# Fitting a minibinder to a lipocalin-like protein

Our binder covers a stretch of β-strands, neighboring loops and a short helix on its target, a lipocalin-like domain-containing protein from Flavobacteriaceae. This surface mixes hydrophobic side chains with threonines, serines and acidic groups.

Target sequence: MKMFKTILLLLCISIMPSCSSDDSNNNQGDNNSFFTKIDGEDFDADFASGFVTTFNTTITISGSDGNGKEVTLIFPITATAGSTYTIQSLDFVASYNADENDVSMANSEGSITITSHDTDDKRVSGTFNFVTEPVMVGSSNGYTFTEGSFDVKYTEL

Starting binder, 91 residues: MRRIRLPSDYKKAKIILKDSNGLYLAASPNENLEFEIEVDDESEAKKYRAIVAIYSPSEGKVYARMVEASSAEELEEALAEAVEEAEEKAE

Backbone model:
Amino acid sequence: MKMFKTILLLLCISIMPSCSSDDSNNNQGDNNSFFTKIDGEDFDADFASGFVTTFNTTITISGSDGNGKEVTLIFPITATAGSTYTIQSLDFVASYNADENDVSMANSEGSITITSHDTDDKRVSGTFNFVTEPVMVGSSNGYTFTEGSFDVKYTEL
Amino acid sequence: MRRIRLPSDYKKAKIILKDSNGLYLAASPNENLEFEIEVDDESEAKKYRAIVAIYSPSEGKVYARMVEASSAEELEEALAEAVEEAEEKAE
């Protein structure tokens, strides 16, 4: 708990991008994948990562294009295959940065279903959908996420 | 490091922090209905962002609001105000 932020700095080092092209760059060497449609347009994340913390009850999964767009999913570390969490329960938190000044969060519609969770290998996969509404002053955009899927190895901080 | 403790009227609530490394972390109220979070306060130029989210049973949806601050102390004050405001709206 008290060293929480210091551990996060070490995690950021482990997600450094590679100059290699193709699928290996997209997974940072772990075959990570993160895909969704955003307002009907494909978002196939160039970078996908995950982490948990020592005192946490949650896993954070993020998918990014390296250019400011980032989708973030947060759900219970206790998830197992078949677990489903909803936005309304607050067991599933989902947010989207379209850029630094366009941040939105799911507030009513959405769910995540975990398809596998290997706690020994620290790897989790699932599907999701949600609708966001803006949460920052000066932003008016909400976005619809459909056909979401991920398969990501996470690091314990 | 600065430790922030805030009372919560609801168990179905979260504070989501985006730290200086751009990573989102979620905290829920503990068994005593308090948020307990730690933030890095060693950088004077740090920009802090957090989202307060509280489920409203009467409306069946989550109220969420982002706060921004330029110090951990300002963040604590902004979070306290945002939690109180969101709890009033969640009734």

The binder meets this surface mainly through its own strands. Every change below is made in the binder, and each mutant is compared with the best design so far. All structures and effects on binding are computed, and none has been tested experimentally.

## A27→V + G60→D

Q: Good or bad for binding: A27→V + G60→D?

A: Good, by prediction. Strand position 27 makes no steady target contact with either side chain. G60 had a backbone hydrogen bond to target Q88, whereas D60 only grazes that residue, so the contacts do not explain the gain. Both changes are carried forward.

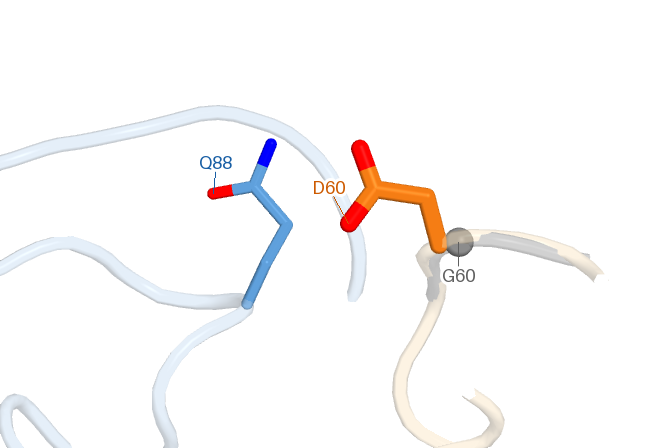
G60→D beside target Q88, with the old residue gray, the new one orange and the target's residues blue. In every panel, a dashed line is a polar contact in that particular model; only those that persist from model to model count as bonds in the text.

## Y24→N + M66→W

Q: True or false: Y24→N + M66→W alters binding very little.

A: True, as modeled. N24 keeps the backbone hydrogen bond to target T60 and adds hydrogen bonds to target E70 and T72. W66 still covers target V103, V135 and M136, but loses the backbone pairing with V135. Gains and losses may cancel, and neither change is kept.

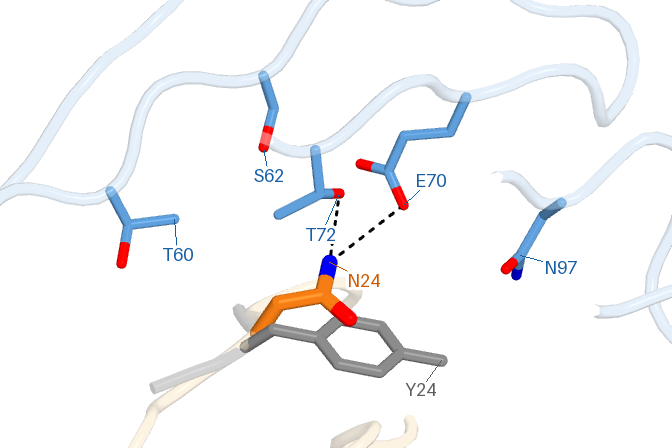
Y24→N near target T60, E70 and T72.

## L23→V + Y24→M

Q: Can you tell me whether L23→V + Y24→M damages the interface?

A: No, it is predicted to benefit binding. L23 rested against target F51, while V23 touches both target F51 and T60. Valine's branched shape suits a strand and may fit more snugly here. M24 preserves tyrosine's backbone hydrogen bond to target T60 and its contact with T72. Neither change can be credited alone, and both are carried forward.

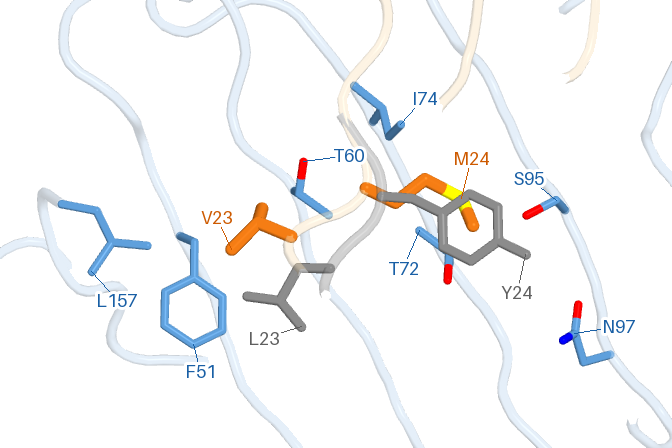
L23→V + Y24→M with target F51, T60, T72 and their neighbors.

## K14→L + M66→G

Q: Is K14→L + M66→G good or bad for binding?

A: Bad, with a large predicted loss. K14 lay against target L90, and M66 covered the hydrophobic patch of target V103, V135 and M136. Glycine has no side chain to offer that patch and tends to destabilize strands. This is only a possible cause, since the mutant cannot be placed reliably on the target. We discard it.

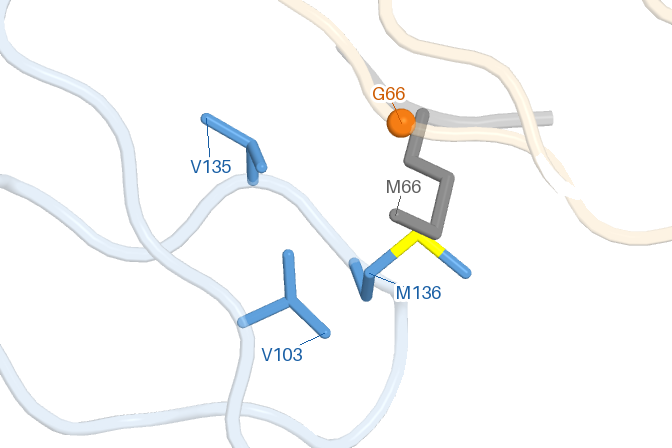
M66→G with target V103, V135 and M136.

## D19→N + V62→I

Q: True or false: D19→N + V62→I makes little difference to binding.

A: True, predicted binding holds. Position 19 only brushes target T53 either way. Isoleucine, branched like valine, retains the contacts with target L90 and N107, including the backbone pairing with N107. It also reaches target Q88, but the pair brings no clear advantage and is set aside.

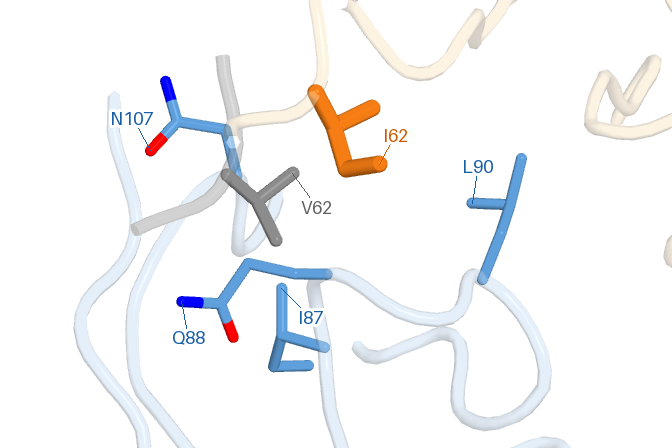
V62→I among target I87, Q88, L90 and N107.

## V23→P + L25→G

Q: Would you say V23→P + L25→G damages the interface?

A: Yes, binding is expected to suffer greatly. Valine's packing against target F51 and T60 gives way to glancing contacts, and position 25 remains only loosely engaged. Proline lacks a backbone NH and glycine is very flexible, so together they may unsettle this strand. Neither is kept.

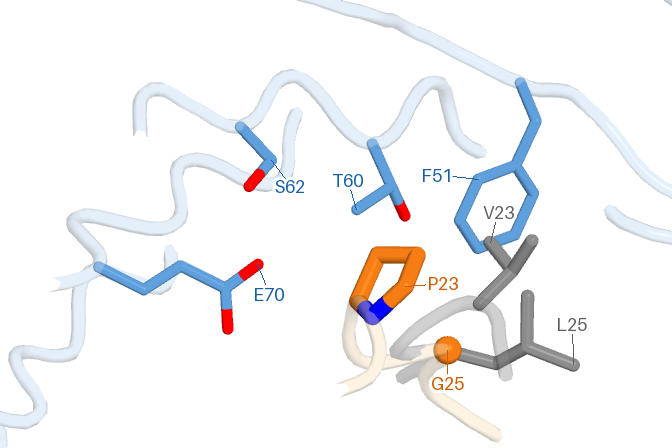
V23→P + L25→G near target F51, T60, S62 and E70, with the old binder laid onto the new pose.

## M24→F + R49→Y

Q: Good or bad for binding: M24→F + R49→Y?

A: Very bad, by prediction. F24 keeps the backbone hydrogen bond to target T60 but stops resting on T72. R49 lay along target E100 and hydrogen-bonded to its backbone, whereas Y49 finds no steady partner. Binder K47 also loses its salt bridge to E100. Releasing this acidic loop residue plausibly contributes, and we drop the pair.

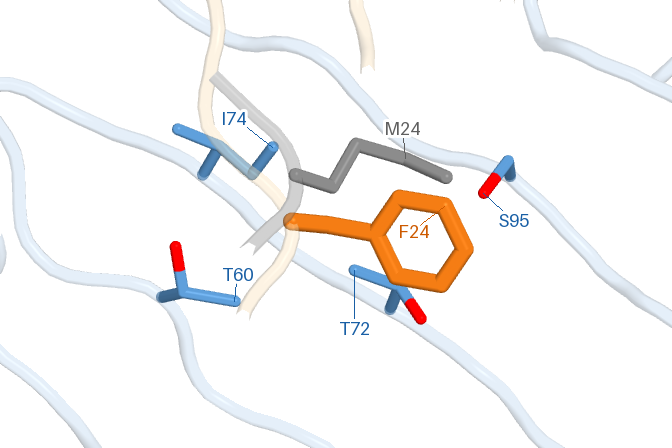
M24→F near target T60, T72, I74 and S95.

## K12→Y + R49→K

Q: True or false: K12→Y + R49→K leaves binding much as it is.

A: False; modeled binding deteriorates sharply. Loop residue K12 rested on target S89, while Y12 merely skims L90. K49 keeps the hydrogen bond to target E100's backbone but loses arginine's packing. The binder shifts and its K47 salt bridge disappears, suggesting that positive charge at 49 may not suffice. Neither change stays.

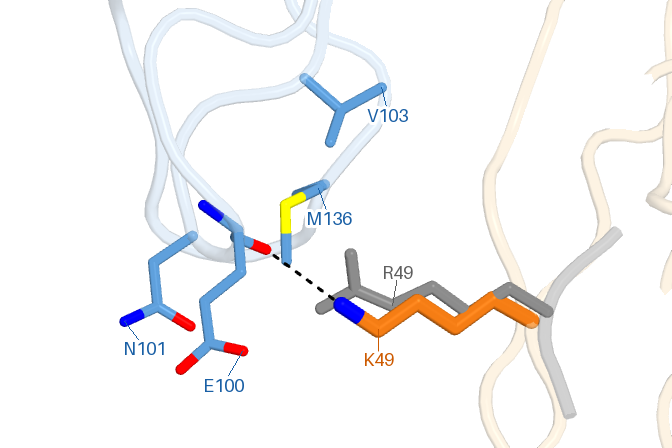
R49→K near target E100, N101, V103 and M136.

## A13→T + V23→L

Q: Does A13→T + V23→L harm the interface?

A: Yes, predicted binding falls steeply. T13 loses alanine's faint touch on target L90. Leucine, restored at 23, keeps target F51 but trades T60 for L157. The binder shifts, losing packing on target S89 and E100. This fits a preference for compact valine, though threonine may share the blame. We keep A13 and V23.

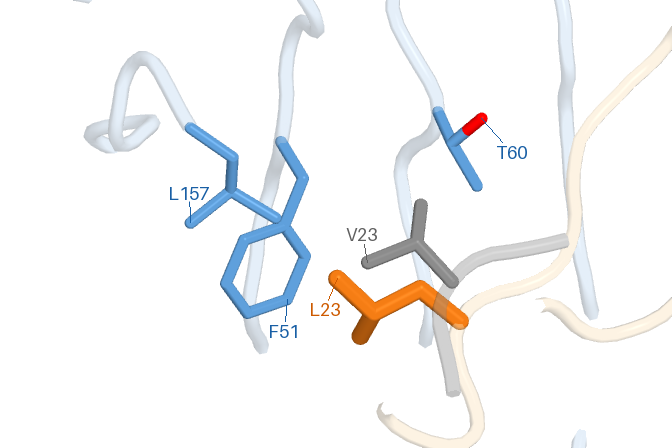
V23→L beside target F51, T60 and L157.

## Y55→L + D60→S

Q: Is Y55→L + D60→S good or bad for binding?

A: Neither, as computed. Tyrosine contacted target Q88, and leucine extends this to S89 and L90. S60, like aspartate, hardly meets Q88. Binder K12 gains a salt bridge to target D91 while binder K47 loses its own, perhaps an even trade. The best design so far stands.

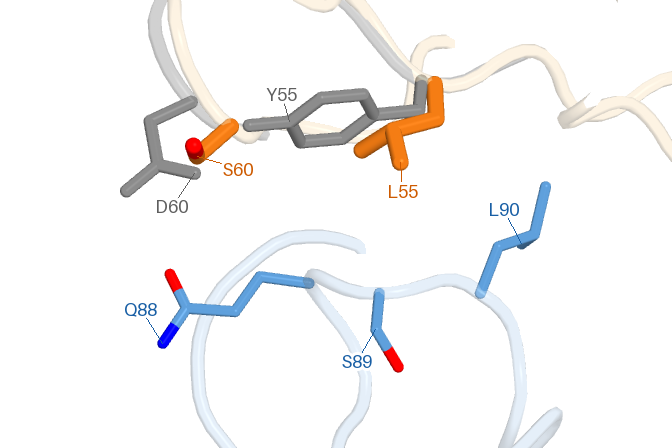
Y55→L + D60→S beside target Q88, S89 and L90.

## K47→W + R65→L

Q: True or false: K47→W + R65→L hardly affects binding.

A: False; expected binding is far weaker. Uncharged tryptophan cannot replace the salt bridge from loop residue K47 to target E100, and L65 loses arginine's light contact with target V135. Neither newcomer engages the target steadily, and the binder shifts. The missing charge pair is a plausible cause. We discard both changes.

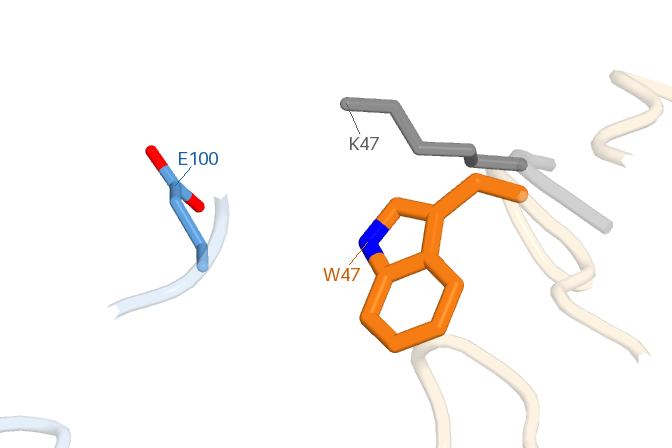
K47→W with target E100.

## V62→M + M66→H

Q: Can you tell whether V62→M + M66→H damages the interface?

A: Yes, modeled binding suffers badly. Yet both positions keep their partners, including backbone pairing with target N107 and V135, so their contacts do not explain it. Polar histidine may suit the hydrophobic patch poorly, and contacts elsewhere with target S89, E100 and S108 are lost. The pair is dropped.

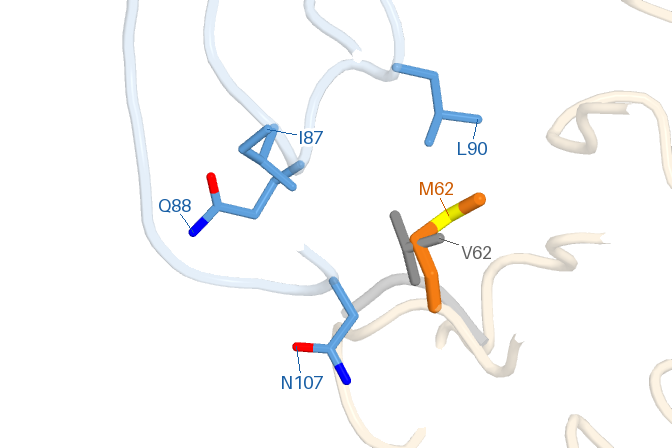
V62→M among target I87, Q88, L90 and N107.

## A53→L + D60→N

Q: Good or bad for binding: A53→L + D60→N?

A: Bad, by prediction. Alanine touched target M105; leucine also reaches L90 and V93, and N60 makes a backbone hydrogen bond to target Q88. However, binder I16 loses target M105 and binder I51 loses target V135. The larger side chain may crowd its neighbors off their partners. Neither change is kept.

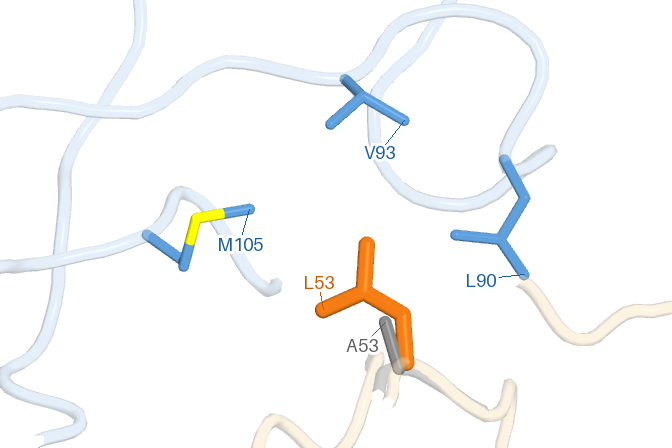
A53→L against target L90, V93 and M105.

## N21→G + M24→Y

Q: True or false: N21→G + M24→Y changes binding very little.

A: False; computed binding deteriorates greatly. G21 gives up asparagine's contact with target L157 and may loosen the binder's loop. Y24 keeps methionine's contacts and adds a hydrogen bond to target N97, which does not rescue the pair. We retain N21 and M24.

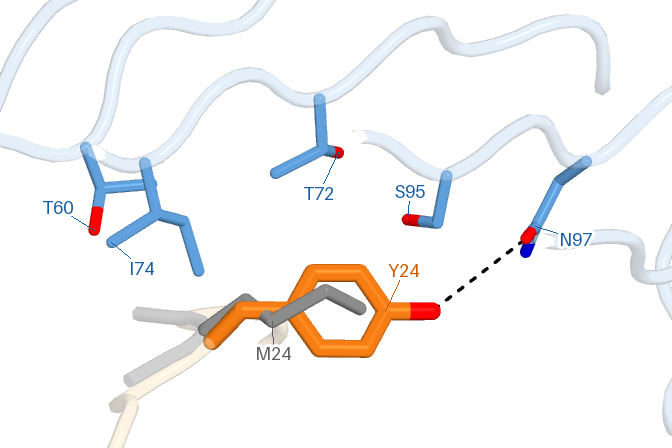
M24→Y near target T60, T72 and N97.

## R49→K + D60→P

Q: Would you expect R49→K + D60→P to damage the interface?

A: Yes, a large loss of binding is predicted. The binder sits differently, with K49 leaving target E100 for S89, L90 and a salt bridge to D91. P60 loses even the faint contact with target Q88 and may distort its strand. Either change could drive the rearrangement, and neither is adopted.

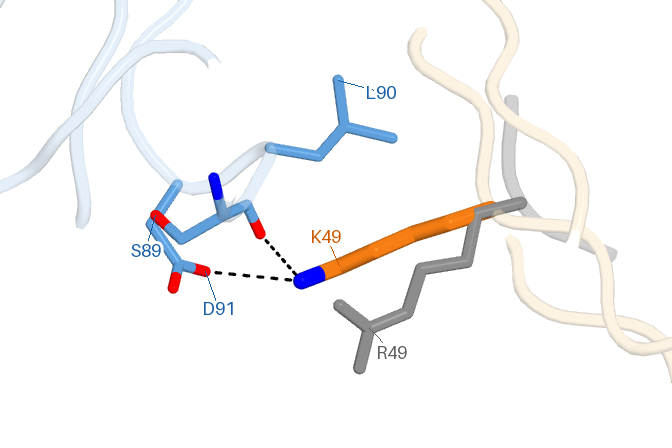
R49→K near target S89, L90 and D91, with the old binder laid onto the new pose.

## What this target wants from a binder

The best design overall carries L23→V + Y24→M + A27→V + G60→D. It is predicted to bind far better than the start, with a confidently modeled interface.

Final sequence: MRRIRLPSDYKKAKIILKDSNGVMLAVSPNENLEFEIEVDDESEAKKYRAIVAIYSPSEDKVYARMVEASSAEELEEALAEAVEEAEEKAE

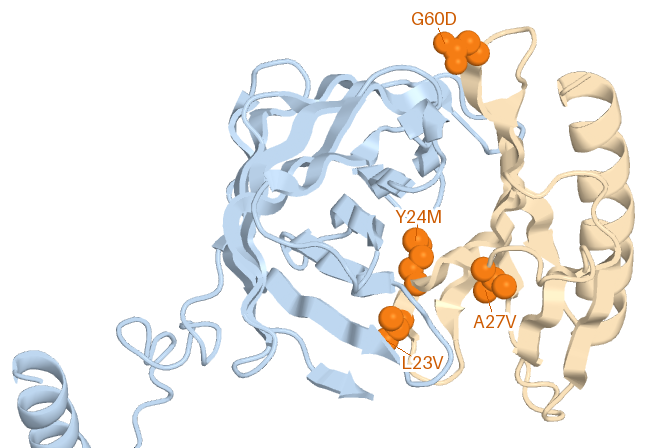
The final complex, with the target pale blue, the binder pale orange and side chains that differ from the start as orange spheres.

Because changes came in pairs, preferences at single positions remain inferences. The predictions favor moderately sized hydrophobic side chains on the binder's strands: V23 against target F51 and T60, M24 against target T72, and M66 over target V103, V135 and M136. Around target M105 they favor small A53 alongside binder I16 and I51. Position 62 accepts valine or isoleucine, and 55 appears to accept tyrosine or leucine.

They also favor backbone hydrogen bonds from binder positions 24, 62 and 66 to target T60, N107 and V135, binder N21 beside target L157, and the binder's positive K47 and R49 at target E100.

The predictions argue against putting glycine or proline into the contacting strands, replacing K47 or R49, and adding bulk at 23 or 53. They favor keeping the existing contacts together over adding a new one at its neighbors' expense.